Researcher: The target is the flagellar FliJ protein from Eubacteriales.

Target sequence: MARFSFRLQPFLNLKEMMEKNIKNELGIAVQKYQQQLLVLSEIREEIDIQQQEFRKEGISLTTPLKLRQRMEYIKVVQNREKVQIERVNEEKRNVDKIRKRLMETMKEKKILEKLKERQLDEFKKEQEKKQQLLVDEIVSFKETVTPQNEA

Starting minibinder sequence: SNLKQLQQQLQEAMKNFDQIEKLLEAAVDRLERRKRRRRDDDDDDDKDDEAYDAALIDKLIKMLVQAAELIEELKRKLREAKAQ

Predicted complex (target, then binder):
Amino acid sequence: MARFSFRLQPFLNLKEMMEKNIKNELGIAVQKYQQQLLVLSEIREEIDIQQQEFRKEGISLTTPLKLRQRMEYIKVVQNREKVQIERVNEEKRNVDKIRKRLMETMKEKKILEKLKERQLDEFKKEQEKKQQLLVDEIVSFKETVTPQNEA
Amino acid sequence: SNLKQLQQQLQEAMKNFDQIEKLLEAAVDRLERRKRRRRDDDDDDDKDDEAYDAALIDKLIKMLVQAAELIEELKRKLREAKAQ
């Protein structure tokens, strides 16, 4: 029985290994991105709290100094938000880059799998053709040596 | 006429895919012959040639992906044109 051999199997194996490694890298990058989103949410909550306190002080008879101090703090936290937004965007760009690499590797793996499947099918058809030719030779030889005597 | 153009484009894309596959098989055959020669002769120049062939094989795999995507897109357009 002839044995099927896929000449590109080492390259398919490489793409499978690359896919696994990129998936692991993606998982880590997504976790980092999610962590930065949580930090941003915490900063935005602090801004909301401080803005509510500022509005309360604007209605009450508080001193101009206290209003200025709270406004200055709100500006500090708003600057923290701007910095954190940039970090969130950086992590998102990294996730997107890794996703593109994964998609590319998966497409390369898939084309090699399709080539392997096609070559296996061609191999099976050729083996069936060889087997049928062998059967035909046996039948032809049998009819030549042992003529049909059946009624 | 749009169906006829799409059918002709599909046939050319399939021909291009077959040509790239033949180049890939030739590159693999050359790489395997160089690996056998290196083991017998222990020549360092063969390492650079093997790296070149491996890079070529990777590039041809990428070209096959692109050719397959074009074929699938043309098949999709043909199905849509026939449904109208």

Modeller: All the structures and binding effects discussed here are computed predictions, not measurements.

Researcher: Binder I57, in helix 2, rests against target F11. Rate I57->V as positive, negative or null for predicted affinity.

Modeller: Null, most likely, so the starting design remains the baseline. Valine still meets the ring of F11, which suggests that isoleucine's extra carbon is dispensable.

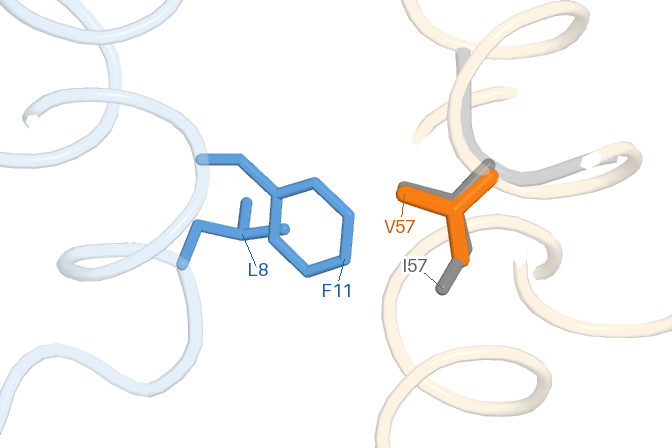
I57->V beside target L8 and F11, with the old side chain gray, the new one orange and target residues blue. Only one of the repeated predictions is pictured each time, with dashes for its possible hydrogen bonds; only those that persist from model to model count as bonds in the text.

Researcher: I57->F/L64->I changes that same F11 contact along with binder L64, which grazes target I111 and L115 from helix 2. Is it a gain or a loss?

Modeller: A large predicted loss. No reliable binding arrangement emerges, so there are no contacts to show which swap is responsible.

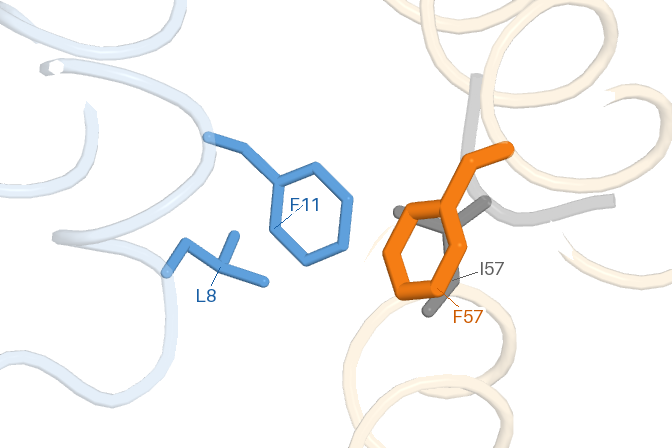
I57->F beside target L8 and F11.

Researcher: In binder helix 2, A54 brushes target F11, and V65 nestles against target K107, E108 and I111. Is A54->R/V65->K expected to keep, gain or lose binding?

Modeller: It is expected to lose a great deal, and its placement is uncertain. A long, positive lysine may fit badly beside target K107, though the arginine could also contribute.

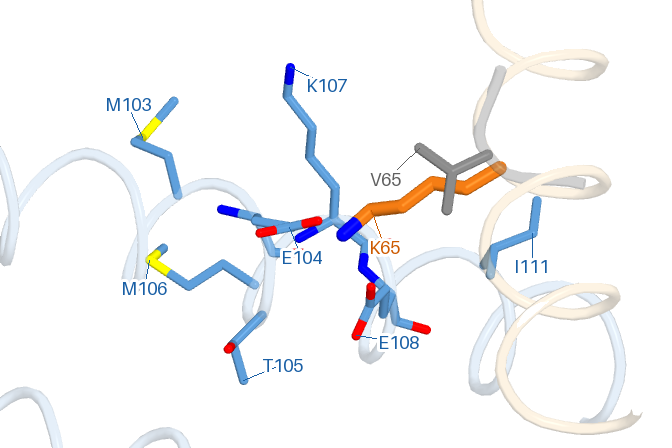
V65->K overlaid on the baseline pose, near target K107, E108 and I111.

Researcher: In binder helix 1, E25 just reaches target Q119, and E32 forms a salt bridge with target R7. Does E25->K/E32->W gain or lose affinity against the baseline?

Modeller: It loses heavily in the prediction, with no dependable docking. Removing two acids and adding a positive charge may weaken attraction to this basic patch, but the swaps cannot be judged separately.

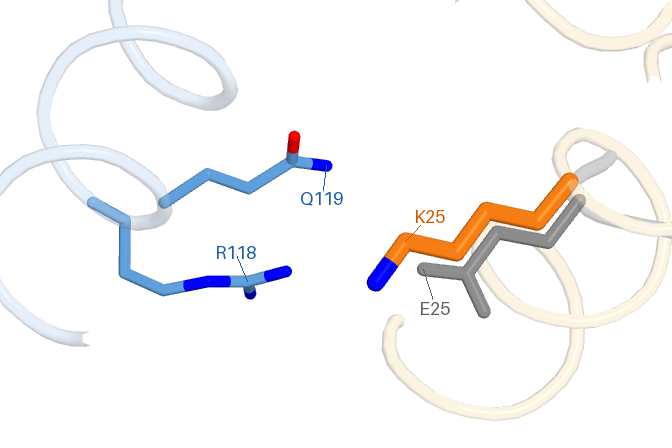
E25->K overlaid on the baseline pose, near target R118 and Q119.

Researcher: Binder L64 only skims target I111 and L115. In what direction, if any, would L64->F move binding?

Modeller: Sharply downward, as modelled. Phenylalanine does lie against I111, so closer contact is not enough. The rigid ring may be too bulky for this space.

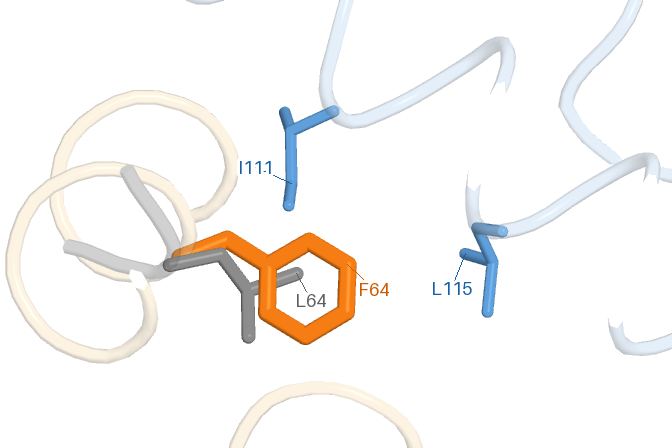
L64->F beside target I111 and L115.

Researcher: Binder E69, in helix 2, lies along target K107 and forms a salt bridge with it. How do you rate E69->Y?

Modeller: Negative for predicted affinity. Tyrosine keeps the packing against K107 but gives up the charge pairing, which probably accounts for the drop.

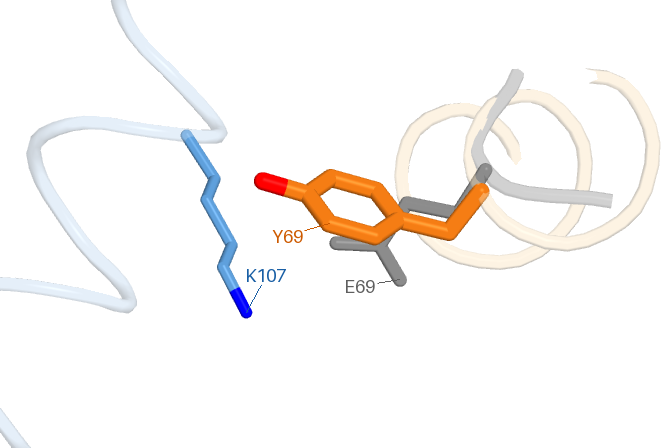
E69->Y beside target K107.

Researcher: Is L64->I alone, at the binder's light contact with target I111 and L115, a gain or a loss?

Modeller: Seemingly a large loss in computed binding, although isoleucine packs against I111. It is the same size as leucine but branches nearer the backbone, which may suit this helix poorly. This swap could be enough to explain the result for I57->F/L64->I.

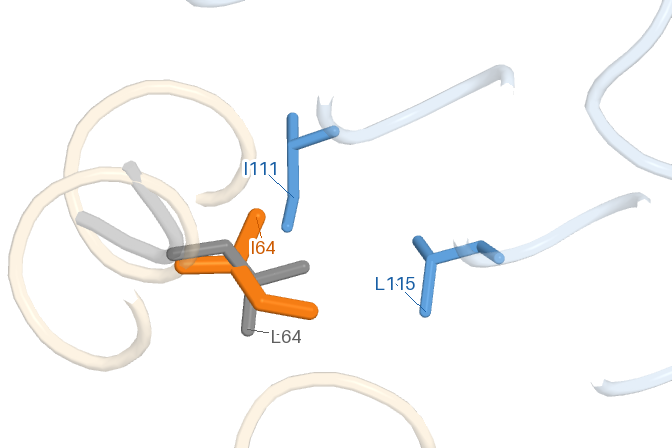
L64->I beside target I111 and L115.

Researcher: Binder D43 sits in a loop with no lasting target contact. Would D43->S keep, gain or lose binding?

Modeller: It is predicted to keep it, and the baseline stands. Serine finds no steady partner either, so this position seems to matter little to the interface.

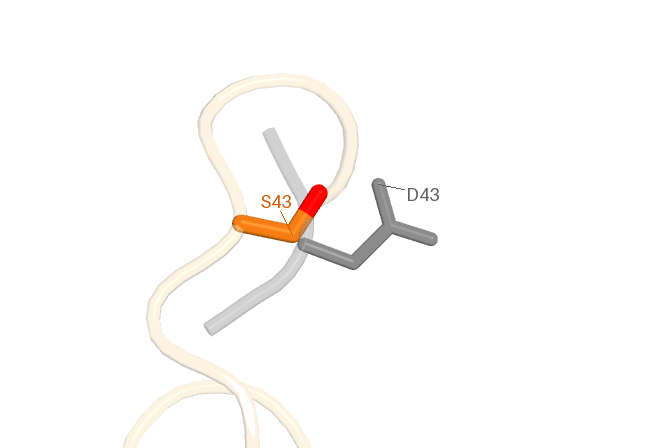
D43->S, with no target residue near enough to draw.

Researcher: Binder N2, in helix 1, has no regular target partner. Binder D58, in helix 2, pairs with target K15 but lies near the like charge of target E108. Does N2->K/D58->E gain or lose affinity?

Modeller: Neither, by prediction, and the swaps are not kept. The lysine stays unengaged, while glutamate retains both the K15 bridge and the proximity to E108, apparently preserving the balance of charges.

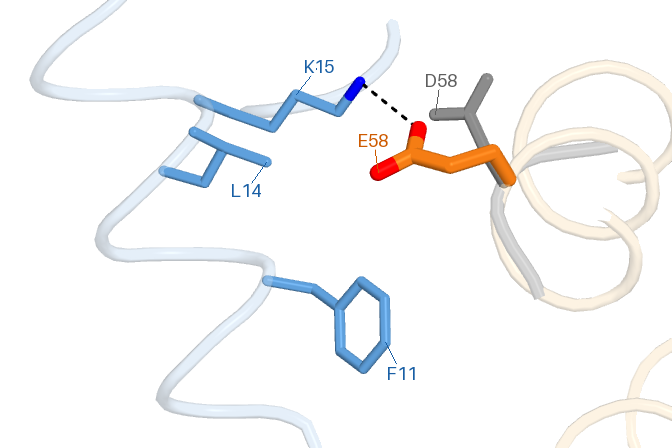
D58->E beside target F11, L14 and K15.

Researcher: Binder E21, in helix 1, makes a salt bridge with target R118. Which way, if any, would E21->S move binding?

Modeller: Downward, in the prediction. Short, neutral serine manages only a faint contact with target L115, and the missing bridge is the likely cost.

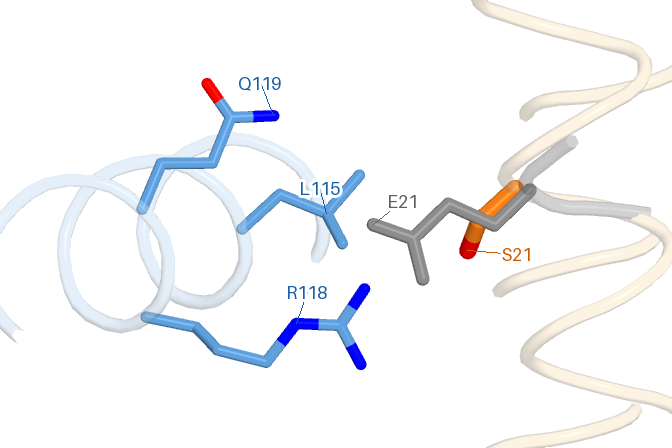
E21->S beside target L115, R118 and Q119.

Researcher: Binder V65 sits among target K107, E108 and I111. Rate V65->I for affinity.

Modeller: Strongly negative, as computed, with no trustworthy bound arrangement. Isoleucine adds just one carbon, so I infer that there is very little spare room here.

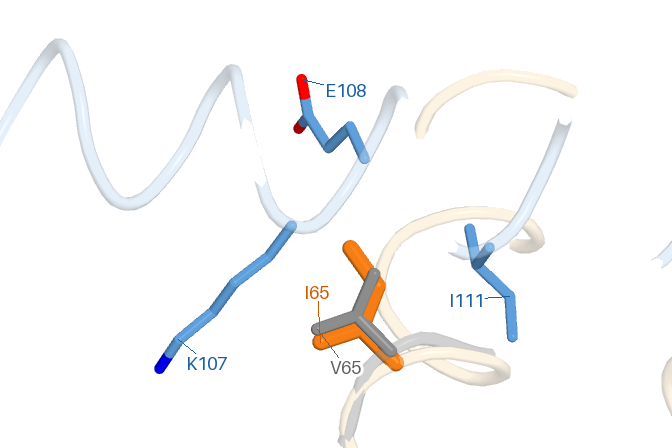
V65->I beside target K107, E108 and I111.

Researcher: Binder E25 makes only glancing contact with target Q119. Is E25->D a gain or a loss?

Modeller: A predicted gain, and this design becomes the baseline. Aspartate forms a salt bridge with target R7, the partner of binder D29 and E32 as well. The charge is unchanged, so the shorter side chain probably places it better.

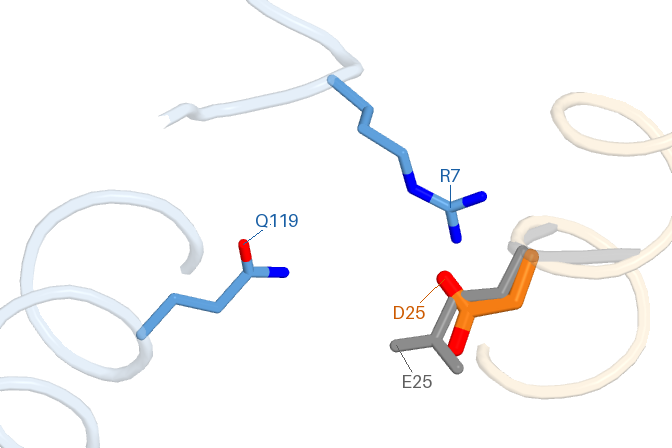
E25->D beside target R7 and Q119.

Researcher: With D25 in place, binder F17 in helix 1 leans on target I111, and binder I57 on target F11. Is F17->Y/I57->Y expected to keep, gain or lose binding?

Modeller: It is expected to lose much of it, and no convincing complex emerges. A buried hydroxyl at 17 or crowding at 57 could be responsible, but neither is isolated.

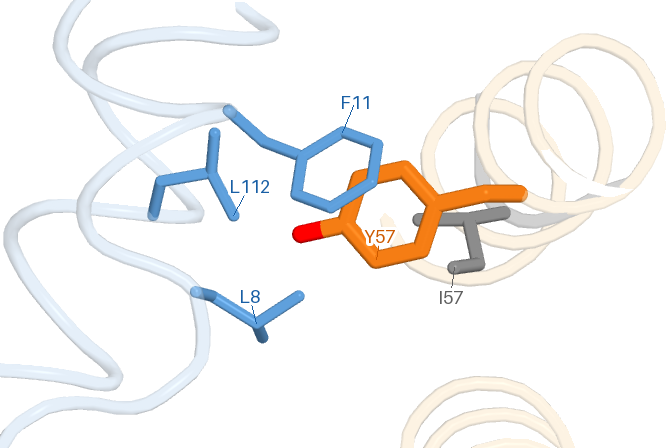
I57->Y overlaid on the baseline pose, near target L8, F11 and L112.

Researcher: Binder I61, in helix 2, fits against target F11, E108 and L112. Does I61->G gain or lose affinity?

Modeller: It loses a lot of predicted affinity. The binder docks differently, with glycine scarcely reaching target L8 and F11. Glycine probably both removes a hydrophobic anchor and loosens the helix.

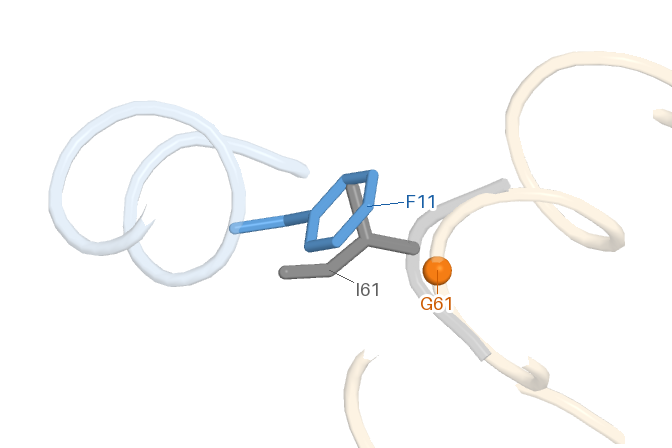
I61->G near target F11, with the old binder overlaid on the new pose.

Researcher: Back at the binder's contact with target K107, E108 and I111, in what direction would V65->L move binding?

Modeller: Steeply downward, as modelled. Leucine retains K107 and E108 but misses I111. Binder L64 now meets target I111, while binder F17 loses it and binder I61 loses target E108. As with isoleucine, the extra bulk seems to upset a close fit.

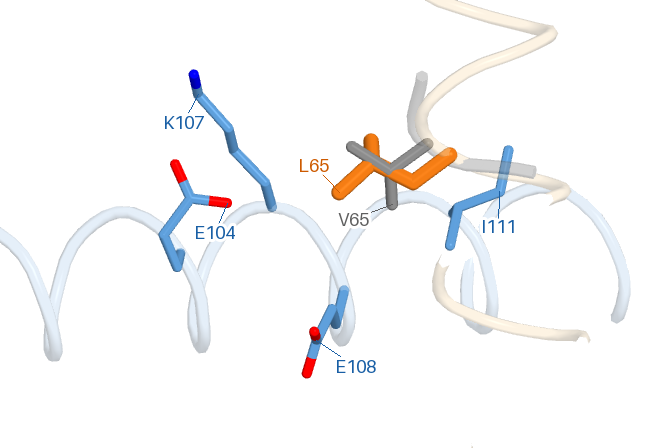
V65->L beside target E104, K107, E108 and I111.

Researcher: Binder D58 bridges to target K15 near target E108, and binder A68, also in helix 2, brushes target I111. How do you rate D58->P/A68->T?

Modeller: Very negative for predicted affinity. Proline has no steady target contact, while threonine packs against I111. Binder E21 and L64 gain packing on target L115 and I111 respectively, but binder F17 loses I111 and binder I61 loses target F11. The lost bridge and a proline-distorted helix are plausible causes, though threonine may share the cost.

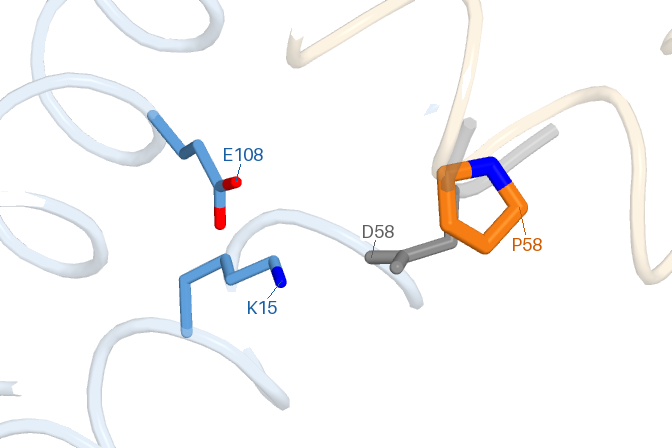
D58->P beside target K15 and E108.

Researcher: Binder A54 and I57 both face target F11, the first loosely and the second closely. Is A54->W/I57->D a gain or a loss?

Modeller: A large computed loss. Tryptophan covers target F11 and L14, and aspartate still meets F11. Binder E21 and L24 also gain contacts, while binder K62 stops packing against target E108. The contacts alone do not explain the drop. Burying a charge against F11 might, but that swap is not isolated.

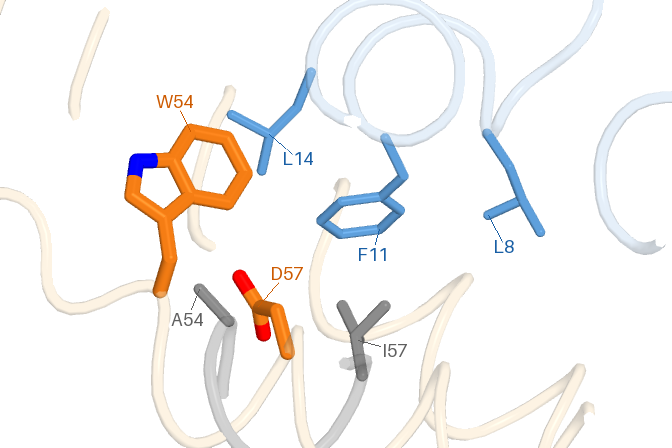
A54->W/I57->D beside target L8, F11 and L14.

Researcher: Binder V28, in helix 1, rests on target R7 and L8, and binder I61 on target F11, E108 and L112. Would V28->L/I61->P keep, gain or lose binding?

Modeller: It is predicted to lose badly, with no reliable placement. I suspect proline, which replaces an anchor and lacks the backbone hydrogen bond donor a helix needs, but this pair cannot settle that.

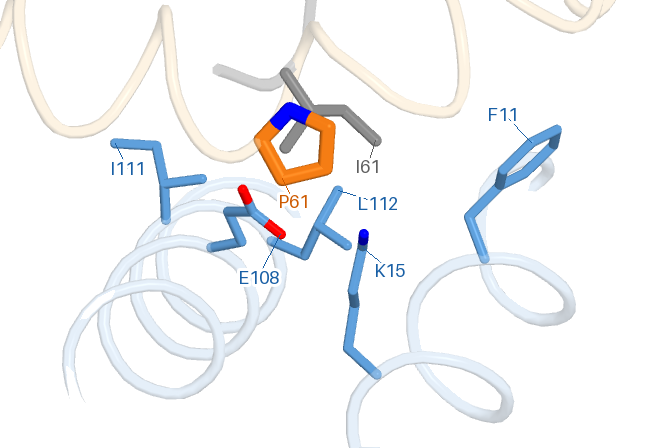
I61->P overlaid on the baseline pose, near target F11, E108 and L112.

Researcher: V28->L/A68->D changes the binder's packing against target R7 and L8 and its slight contact with target I111. Does it gain or lose affinity?

Modeller: It gains predicted affinity and becomes the baseline. Leucine keeps R7 and L8, while aspartate lies against I111 and forms a salt bridge with target K114. Binder F17 also regains target L115. The new bridge is a plausible reason, though neither swap can take sole credit. Leucine is evidently tolerable here, which strengthens the suspicion of proline in V28->L/I61->P.

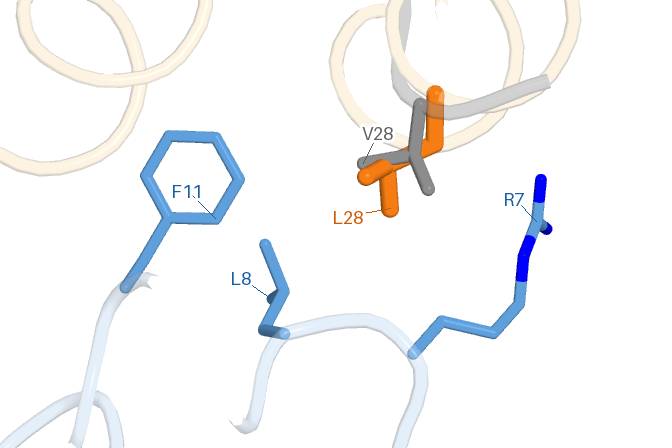
V28->L beside target R7, L8 and F11.

Researcher: Which design is best overall?

Modeller: The one carrying E25->D/V28->L/A68->D. It is predicted to bind far better than the start, and its interface is modelled with confidence.

Final sequence: SNLKQLQQQLQEAMKNFDQIEKLLDAALDRLERRKRRRRDDDDDDDKDDEAYDAALIDKLIKMLVQADELIEELKRKLREAKAQ

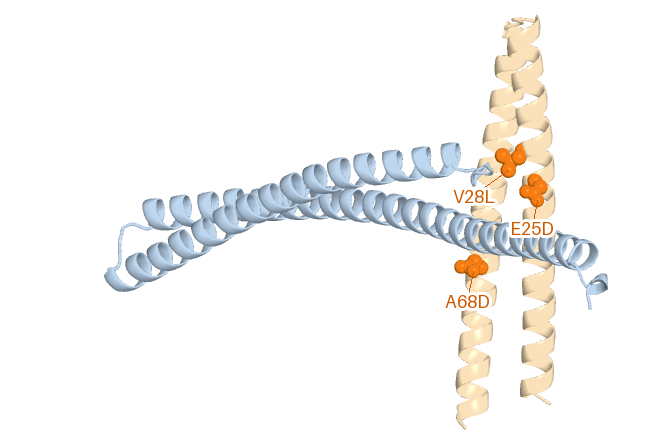
The whole final complex, with the target pale blue, the binder pale orange and the side chains of E25->D/V28->L/A68->D as orange spheres.

Researcher: What does this target want from a binder?

Modeller: The predictions favor two helices presenting a closely fitted hydrophobic face. On binder helix 1, F17 covers target I111 and L115, binder L24 and L28 meet target L8, and binder L31 meets target F11. On helix 2, position 57 takes isoleucine or valine against target F11, binder I61 spans target F11 and L112, and position 65 prefers compact valine against target I111. Binder 64 is best left as leucine despite its light contact.

Around that face, they favor acids facing the target's basic residues: binder D25, D29 and E32 for target R7, binder E21 for target R118, either acid at 58 for target K15, binder D68 for target K114, and binder E69 for target K107. Binder K62 supplies the reverse pairing with target E108.

They argue against enlarging binder 65, reshaping 64, stripping the side chain from 61 or removing the acid at 21 or 69. Proline in helix 2, and a ring or a charge at 57, also look risky, though that evidence comes only from paired swaps.